# An antibody Fv against a bacterial zinc-binding protein: a walk through its mutations

The target is a zinc-binding protein from Bacteria: MKKVIVLPCSGIGKPAGEIGRQAAYTLADQLRPEQCVRICLARLMIDEPDSVSLVRDNLVITLDGCPEDCARKNVERIKNKVNHAFHVTDFMNQFPELKPEGILNLGEDGSHLATRLAEHLAAEVDRLTGEGA

The working design at the outset, an antibody Fv with a heavy chain (HC) and a light chain (LC), each numbered sequentially from its first residue: VH: DVQLQESGPSLVKPSQTLSLTCSVTGDSRSFVGWSWIRKFPGNRLEYMGYVDLSGDTYYNPSLKSRISITRDTSKNQYYLDLNSVTTEDTATYYCANRALSYWGQGTLVTVSA VL: DIVLTQSPATLSVTPGNSVSLSCRASQSIREYLHWYQQKSHESPRLLIKYASQSVSGIPSRFSGSGSGTDFTLSINSVETEDFGMYFCQQAFSYPLTFGGGTKLEIK

Backbone model:
């Protein structure tokens, strides 16, 4: 079974960053615990050997909450291509009725967005690994 | 084929540290984390925690001040330390992958004076 | 912690008959429930994942249903090899928790 690395941007100050982070936790802890592991962008940025090896050797999904694309760019520094790069705001725009309450506490709507994003990512994990066809 | 096997002492005295090793053999390259679970007399199962490939850990809050889960990836070994044990820690201890789909055979640890 | 209540505690059945085992959660866990079998002196064996999804290598007589708080494991035409303990486990939130088990025994 192929491993998938889930790398959320650690961007502070935006609900989209926290939604991406919570989605990464839900994906790895609940939805695909046999295949997914999260890594911390800060560890990758300092070239921690375990983090670099995980990114280099496995399938990678990035979750960026802002247009700077920090997660994607840091993966691309190590390998030619991210297997799937998400902009969390693009996903949020599909559900305009769900409005996060804040950054540290997303509220019911924000938690809903994180759960829906995680479910979407689980389907993408299946596609990338060939399990779901 | 993947096999997980627990090893360590079968008898531990109260107040000591219980230390167990999970040795993983076969092709475990698909594994993303390793969990410890224990089964008390009377068939009650308790999830203890995990360590994953990134080195992150989770510990059950009921054990937080006493538990440590560590790894040596070069040996493909994963370790449980449980401090300050009492007779209530007598159980069969299992290691498993994070998703709990592959389990070791279990090792009975008795805590007795 | 999310409490899982399994019933009955013991279920006696004649081989060839069908049975249903119940698991009830203290709050909604959606479909994030797994079923395990544990025979004497063996480790737990995953039977059903995510309430109703089949597991490779598990006989088709095992099936699962339910969502939210009420879940059922069904065994059609019980065989003698099926006797043992059955546990449900929730994967909705940490810590992961298990039900108290149902013992399936020969009538």
């Amino acid at each position: 079974m192929k491993k998938v690395i889930v790398l959320p941007c650690s961007g502070i100050g935006k609900p989209a960053g926290e939604i991406g982070r919570q989605a990464a936790y839900t994906l790895a802890d609940q939805l695909r615990p046999e295949q997914c592991v999260r890594i911390c962008l800060a560890r990758l940025m300092i070239d921690e050997p375990d983090s670099v090896s995980l990114v280099r050797d496995n399938l990678v999904i990035t979750l960026d909450g802002c247009p700077e694309d920090c997660a994607r760019k840091n993966v691309e520094r190590i390998k030619n291509k991210v297997n799937h790069a998400f902009h969390v705001t693009d996903f949020m725009n599909q559900f305009p009725e769900l409005k996060p309450e804040g950054i540290l506490n997303l509220g019911e709507d924000g938690s809903h967005l994180a759960t829906r994003l995680a479910e979407h990512l689980a389907a993408e994990v299946d596609r990338l690994t060939g399990e779901g066809a | 084929d993947v096999q997980l096997q627990e090893s360590g002492p079968s008898l531990v005295k109260p107040s000591q540290t219980l230390s167990l090793t999970c040795s993983v053999t076969g092709d475990s390259r698909s594994f993303v984390g390793w969990s410890w679970i224990r089964k008390f007399p009377g068939n009650r199962l308790e999830y203890m925690g995990y360590v994953d490939l990134s080195g992150d850990t989770y510990y059950n809050p009921s054990l937080k001040s006493r538990i440590s889960i560590t790894r040596d990836t070069s040996k493909n070994q994963y370790y449980l330390d449980l401090n300050s044990v009492t007779t209530e820690d007598t159980a069969t201890y299992y290691c498993a992958n994070r998703a709990l789909s592959y389990w070791g055979q279990g090792t009975l640890v008795t805590v007795s004076a | 912690d999310i409490v899982l209540t399994q019933s009955p505690a013991t279920l006696s059945v004649t081989p060839g008959n069908s049975v249903s085992l119940s698991c009830r959660a203290s709050q909604s866990i959606r479909e994030y429930l797994h079923w395990y079998q544990q025979k004497s002196h063996e480790s737990p064996r995953l039977l059903i994942k995510y309430a109703s999804q089949s597991v490779s290598g598990i006989p088709s007589r095992f099936s699962g249903s339910g969502s939210g708080t009420d879940f059922t494991l069904s065994i059609n035409s019980v065989e003698t090899e099926d006797f043992g303990m059955y546990f449900c486990q929730q994967a909705f939130s940490y810590p992961l928790t298990f039900g108290g088990g149902t013992k399936l025994e020969i009538k």

Every structure and every effect on binding described here was computed, not measured, and may be wrong.

## HC: Thr30, Asn56 and Pro99

The first mutant carried three HC mutations: threonine in place of Ser30 in CDR-H1, asparagine in place of Asp56 in CDR-H2, and proline in place of Ala99 in CDR-H3. The modelled interface deteriorated sharply, so the working design stayed as it was. In it, Ser30 rested against the target's Met1, Asp56 formed a salt bridge with the target's Arg43, and Ala99 sat against Pro33 and Glu34. The mutant was not placed reliably on the target, so its new contacts are unknown. One likely contributor is Asn56, which is neutral and cannot keep the salt bridge, but the three mutations were not separated.

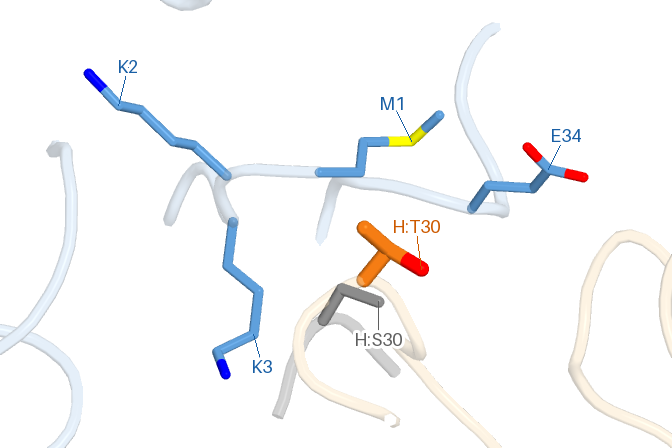
HC threonine in place of Ser30, laid onto the earlier pose near the target's Met1, Lys2, Lys3 and Glu34, with the old side chain gray, the new one orange and target residues blue. In every panel, a dashed line is a polar contact in that particular model; the text goes by what most predictions agree on, which may be fewer bonds.

## HC: Gly30 and Phe97; LC: Phe94

This mutant combined glycine in place of HC Ser30, phenylalanine in place of HC Asn97 in CDR-H3, and phenylalanine in place of LC Tyr94 in CDR-L3. Again the modelled interface became far worse, and the working design was kept. Before the change, Ser30 lay against Met1, Asn97 only grazed the target's Glu34, and LC Tyr94 sat against the target's Asp29. No dependable placement came out for the mutant. Phe97 may have hurt by setting a large nonpolar ring near charged Glu34, though any of the three could be responsible.

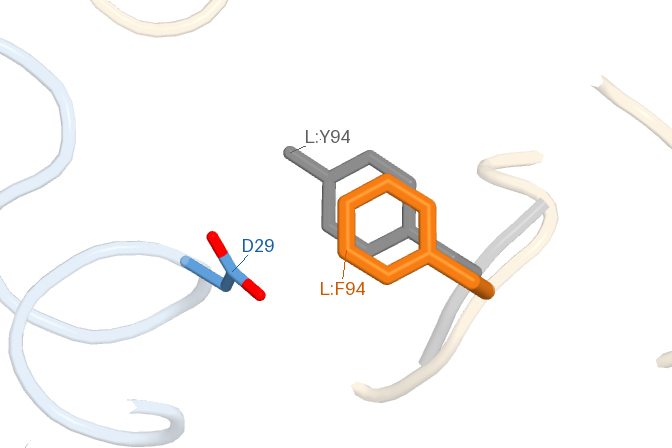
LC phenylalanine in place of Tyr94, laid onto the earlier pose beside the target's Asp29.

## HC: Pro50

Here a single mutation put proline in place of HC Tyr50 in CDR-H2. It caused a large deterioration in the modelled interface and was not carried forward. Tyr50 had hydrogen-bonded to the target's Asp29 and Arg38. Proline's side chain has no polar group to replace those bonds, which probably explains at least part of the loss. The model could not settle on a pose for the mutant.

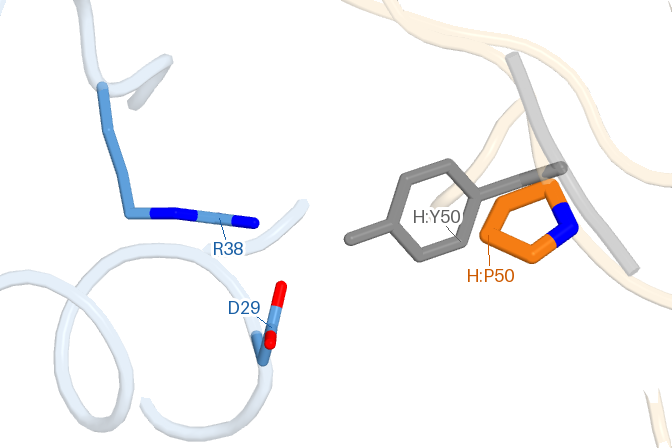
HC proline in place of Tyr50, laid onto the earlier pose near the target's Asp29 and Arg38.

## HC: Lys30, His50 and Glu54

Three HC mutations came together: lysine in place of Ser30, histidine in place of Tyr50, and glutamate in place of Ser54 in CDR-H2. The modelled interface was again much poorer, leaving the working design unchanged. Ser54 had made two kinds of contact: its side chain hydrogen-bonded to the backbone of the target's Arg38, and its own backbone hydrogen-bonded to Arg43. Ser30 had touched Met1, and Tyr50 had bonded to Asp29 and Arg38. The mutant's pose was too uncertain to show what replaced these. Glutamate is much larger than serine and may not have fitted, but the blame cannot be assigned to one mutation.

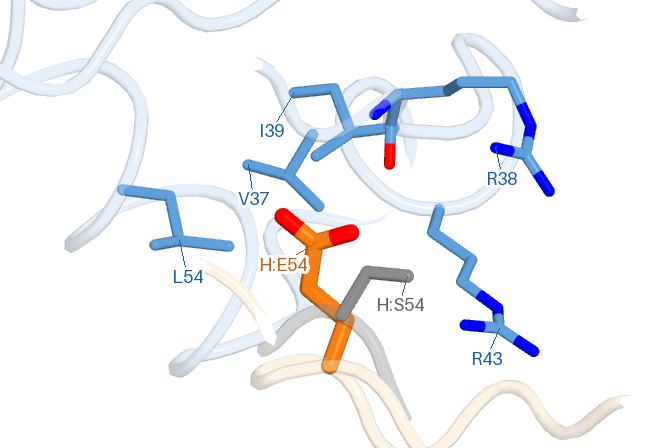
HC glutamate in place of Ser54, laid onto the earlier pose near the target's Val37, Arg38, Ile39, Arg43 and Leu54.

## HC: Glu54 and Phe99; LC: Asp30

Glutamate in place of HC Ser54 returned, now with phenylalanine in place of HC Ala99 and aspartate in place of LC Arg30 in CDR-L1. This mutant also fell far behind the working design, which remained in place. LC Arg30 had formed a salt bridge with the target's Glu119, while Ala99 had nestled against Pro33 and Glu34, and Ser54 had bonded to Arg38 and Arg43. No firm pose was predicted. Asp30 would set a negative charge near Glu119, a plausible source of repulsion, although this mutant alone cannot show how much it mattered.

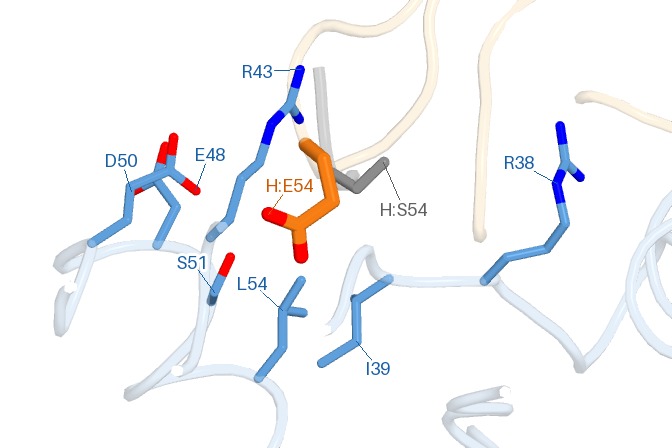
HC glutamate in place of Ser54, laid onto the earlier pose near the target's Arg38, Ile39, Arg43, Glu48, Asp50, Ser51 and Leu54.

## LC: Asp30

Aspartate in place of LC Arg30 was then tried alone. The modelled interface deteriorated greatly even so, and the mutation was dropped. Arg30 had paired its positive charge with the target's Glu119; aspartate reverses that charge, so attraction probably gave way to repulsion. The mutant had no reliable pose, but this mutation was evidently enough by itself to spoil the prediction.

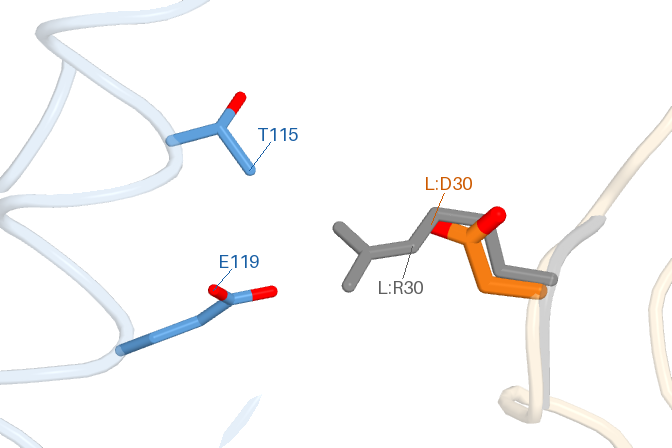
LC aspartate in place of Arg30, laid onto the earlier pose near the target's Thr115 and Glu119.

## HC: Tyr32

In CDR-H1, tyrosine took the place of HC Val32. The modelled interface deteriorated plainly, and the working design did not change. Val32 had been a compact nonpolar contact for the target's Lys3, Glu34 and Gln35. Tyrosine is considerably bulkier and may have been too large for the space, although without a trusted pose this remains a guess.

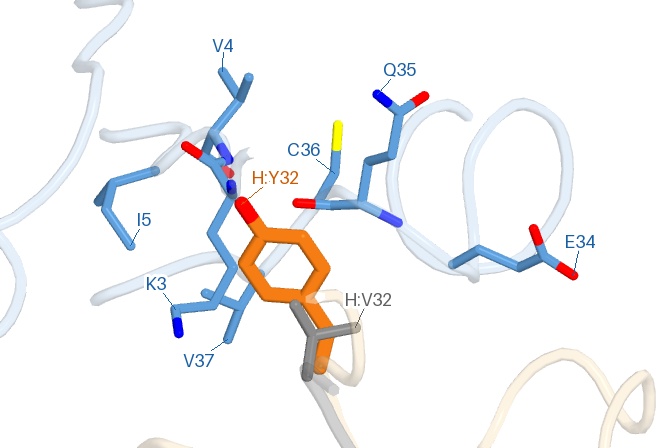
HC tyrosine in place of Val32, laid onto the earlier pose near the target's Lys3, Val4, Ile5, Glu34, Gln35, Cys36 and Val37.

## HC: Trp31 and Trp56; LC: Tyr92

This mutant had tryptophan in place of HC Phe31 in CDR-H1, tryptophan in place of HC Asp56, and tyrosine in place of LC Phe92 in CDR-L3. It gave a worse modelled interface and was set aside. Phe31 had only brushed the target's Lys3, Asp56 had held its salt bridge with Arg43, and the backbone of LC Phe92 had hydrogen-bonded to Gln30. Uncharged tryptophan cannot form that salt bridge, which may account for some of the loss. The pose was unclear, and the three effects cannot be divided.

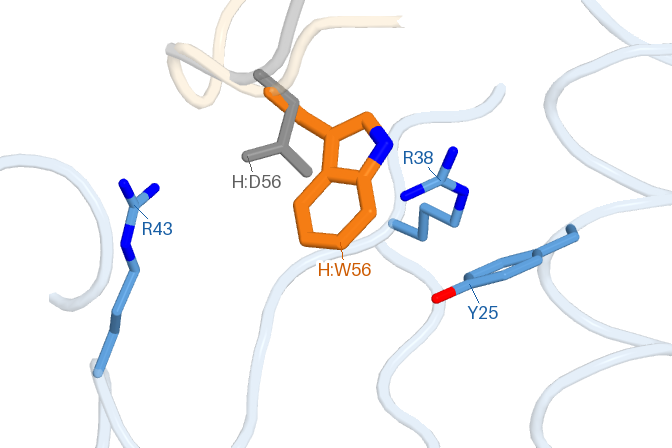
HC tryptophan in place of Asp56 near the target's Tyr25, Arg38 and Arg43.

## HC: Lys98

Lysine replaced HC Arg98 in CDR-H3. The modelled interface improved greatly, and this mutant became the working design. The arginine side chain had hydrogen-bonded to the backbone of the target's Ala28 and Cys36 and formed a salt bridge with Asp29, while lying close to the like-charged Arg38. Lysine kept the bond to Ala28, the salt bridge and the awkward neighbour, but lost the bond to Cys36. Keeping a positive charge for Asp29 makes sense, yet the contacts do not explain why lysine did better.

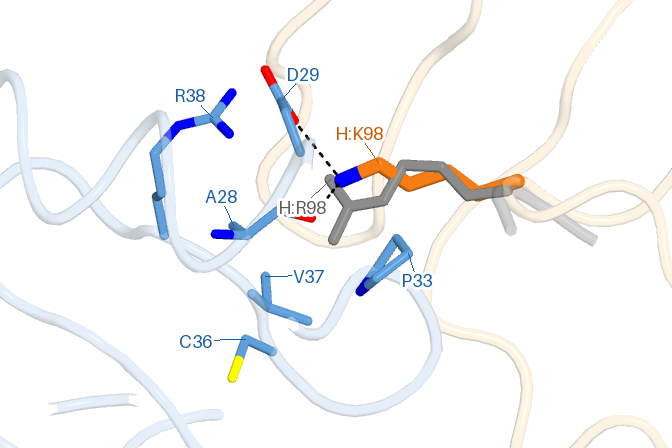
HC lysine in place of Arg98 near the target's Ala28, Asp29, Pro33, Cys36, Val37 and Arg38.

## LC: Asn31

Next came asparagine in place of LC Glu31 in CDR-L1. With it the modelled interface improved, and the mutation was carried forward. Neither residue made a steady contact with the target. The change removes a negative charge from the binder, but nothing in the contacts shows how that would help.

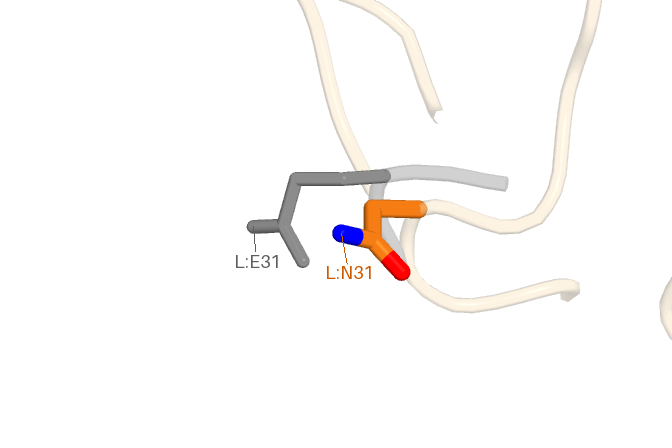
LC asparagine in place of Glu31, with no target residue close enough to be drawn.

## HC: Leu31, Thr54 and Asn55

Three neighbouring HC mutations followed: leucine in place of Phe31, threonine in place of Ser54, and asparagine in place of Gly55 in CDR-H2. The modelled interface became much worse, so the working design was retained. Leu31 still only grazed Lys3. Thr54 kept its backbone bond to Arg43 and added a side-chain bond there, but lost serine's bond to the backbone of Arg38 and its contact with Ile39. Asn55 brushed Asp50 where Gly55 had brushed Arg43. Elsewhere, HC Tyr50 lost its bond to Asp29 and framework Arg71 its salt bridge with Asp50, while LC Tyr50 gained contact with Leu31. The lost charge pairing at Asp50 may have mattered, but no single mutation can be blamed.

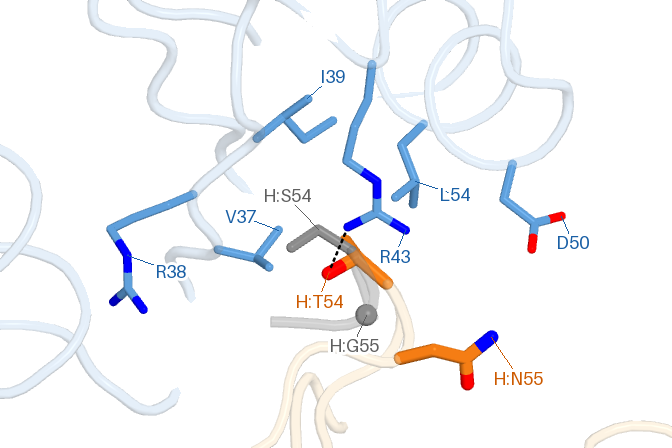
HC threonine in place of Ser54 and asparagine in place of Gly55 near the target's Val37, Arg38, Ile39, Arg43, Asp50 and Leu54.

## HC: Gln29 and Ala54; LC: Ile32

This mutant joined glutamine in place of HC Arg29 in CDR-H1, alanine in place of HC Ser54, and isoleucine in place of LC Tyr32 in CDR-L1. The modelled interface improved, giving a new working design. Residue 29 kept its backbone hydrogen bond to Lys3. Ala54 kept the backbone bond to Arg43 but gave up serine's side-chain contacts with Arg38 and Ile39. Ile32 merely grazed Gln30, where tyrosine had rested on Gln30 and Leu31. In exchange, Ser30 met Met1, Asn97 bonded to Glu34, and Asp56 moved its salt bridge from Arg38 to Arg43; HC Tyr50 lost its bond to Asp29. The new polar and charged pairings may outweigh the losses, but the credit belongs to the group.

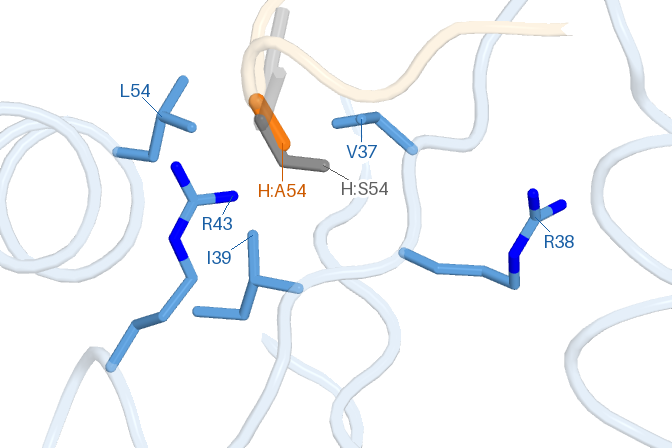
HC alanine in place of Ser54 near the target's Val37, Arg38, Ile39, Arg43 and Leu54.

## HC: Lys56

Lysine in place of HC Asp56 was tested alone. A severe deterioration in the modelled interface followed, and aspartate was kept. The salt bridge with Arg43 disappeared. Lys56 instead bonded to the backbone of Arg38 and lay against that residue, whose charge matches its own; Asn97 also lost its bond to Glu34. Swapping attraction for repulsion beside the target's arginines is the probable reason.

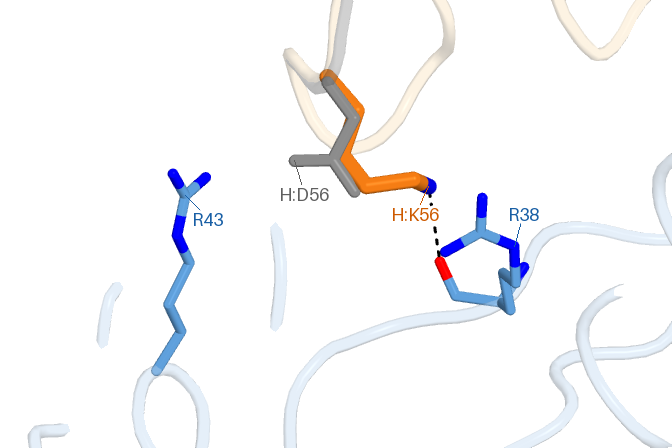
HC lysine in place of Asp56 near the target's Arg38 and Arg43.

## HC: Arg30

Arginine in place of HC Ser30 left the modelled interface essentially unchanged, and serine stayed in the working design. Serine had rested on Met1; arginine only skimmed Lys3 and Glu34. Repulsion from one and attraction to the other may roughly cancel.

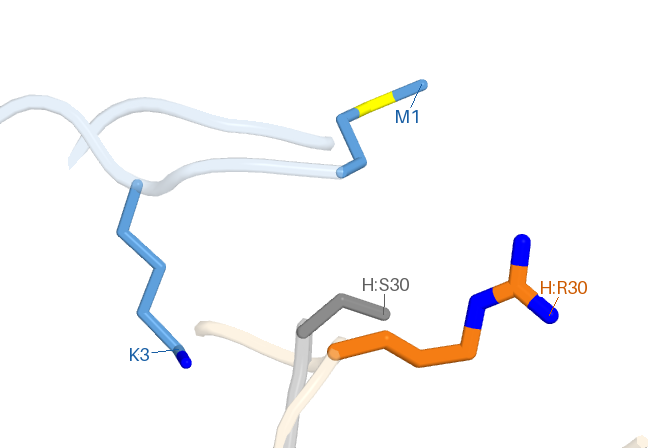
HC arginine in place of Ser30 near the target's Met1 and Lys3.

## HC: Leu32

Leucine in place of HC Val32 made the modelled interface far worse, so valine remained. Leucine still touched Lys3, Glu34 and Gln35, but exchanged Val37 for Cys36. Asp56 gained a salt bridge with Arg38, while Ser30 lost Met1 and Asn97 lost its bond to Glu34. Leucine is only slightly larger than valine, yet that extra size may have been enough to disturb the neighbouring contacts.

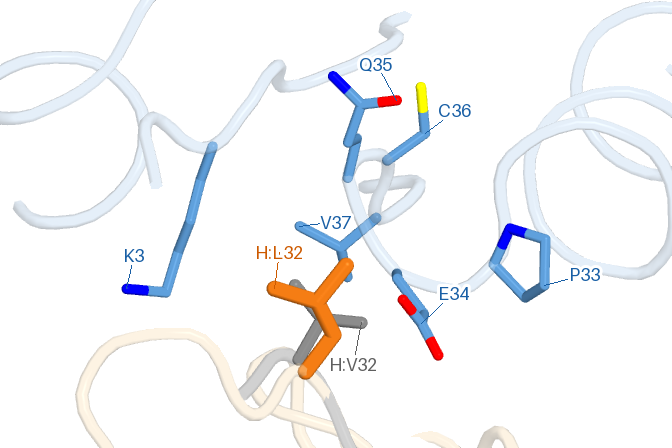
HC leucine in place of Val32 near the target's Lys3, Pro33, Glu34, Gln35, Cys36 and Val37.

## HC: Glu31 and Arg54; LC: Thr92

Glutamate in place of HC Phe31, arginine in place of HC Ala54 and threonine in place of LC Phe92 were combined. The modelled interface collapsed to a far poorer one, and the working design was unaffected. Phe31 had barely reached Lys3, while Ala54 and LC Phe92 had used their backbones to bond to Arg43 and Gln30. No convincing pose emerged. Arg54 may have introduced repulsion near Arg43, but the mutations were not tested apart.

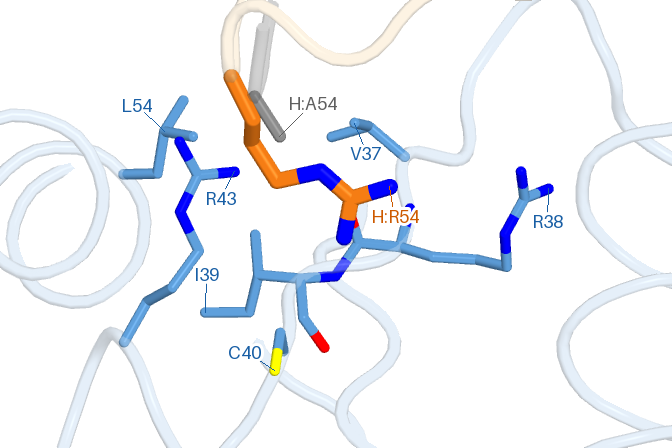
HC arginine in place of Ala54, laid onto the earlier pose near the target's Val37, Arg38, Ile39, Cys40, Arg43 and Leu54.

## HC: Pro50 and Tyr52; LC: Glu30

This mutant paired proline in place of HC Tyr50 with tyrosine in place of HC Asp52 in CDR-H2 and glutamate in place of LC Arg30. Its modelled interface was far worse, and none of the mutations was kept. Tyr50 had bonded to Arg38, Asp52 had skirted Val37, and LC Arg30 had held Glu119. The pose could not be trusted. Glu30 would face a like charge at Glu119, a probable part of the problem, though not a separable one.

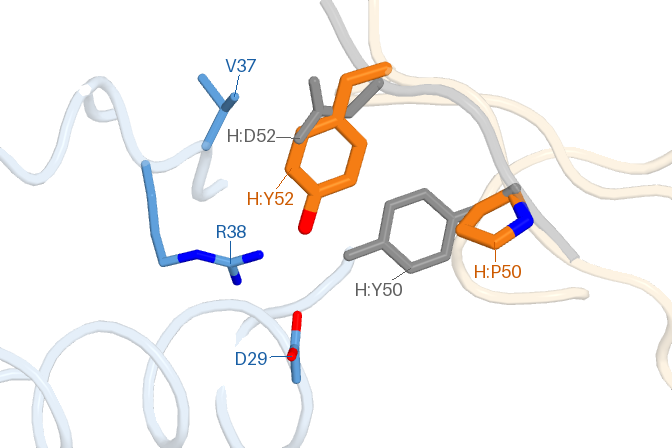
HC proline in place of Tyr50 and tyrosine in place of Asp52, laid onto the earlier pose near the target's Asp29, Val37 and Arg38.

## The final design

The best design carried Gln29, Ala54 and Lys98 in HC, and Asn31 and Ile32 in LC. Its modelled interface was far better than that of the starting design: VH: DVQLQESGPSLVKPSQTLSLTCSVTGDSQSFVGWSWIRKFPGNRLEYMGYVDLAGDTYYNPSLKSRISITRDTSKNQYYLDLNSVTTEDTATYYCANKALSYWGQGTLVTVSA VL: DIVLTQSPATLSVTPGNSVSLSCRASQSIRNILHWYQQKSHESPRLLIKYASQSVSGIPSRFSGSGSGTDFTLSINSVETEDFGMYFCQQAFSYPLTFGGGTKLEIK

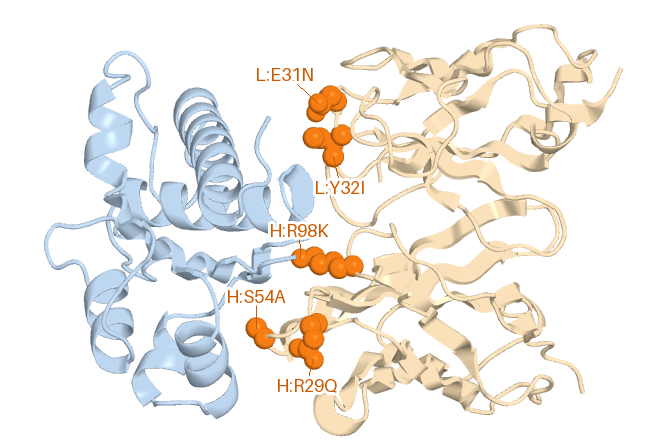
The whole final complex, with the target pale blue, the binder pale orange and the side chains that differ from the start as orange spheres.

## What this target wants from a binder

The predictions favor matching the target's charges. LC position 30 wants a positive side chain for Glu119: aspartate alone was very damaging. HC position 56 wants a negative one for Arg43: lysine alone was very damaging, and the mutants with asparagine or tryptophan there also failed, though in company. At HC position 98 a positive charge suits Asp29, with lysine favored over arginine for reasons the contacts leave open.

HC position 32 wants a small nonpolar side chain; valine outdid both leucine and tyrosine. HC position 50 wants tyrosine's polar ring rather than proline, while histidine was tried only in a group. At HC position 54, alanine belonged to a successful group, whereas threonine, glutamate and arginine appeared only in failed ones, so staying small looks prudent but unproven. HC position 30 tolerated arginine without benefit.

Avoid reversing a charge that already has a partner, and avoid adding bulk at HC position 32. LC position 31 is a reminder that a residue without target contacts can still shift the prediction.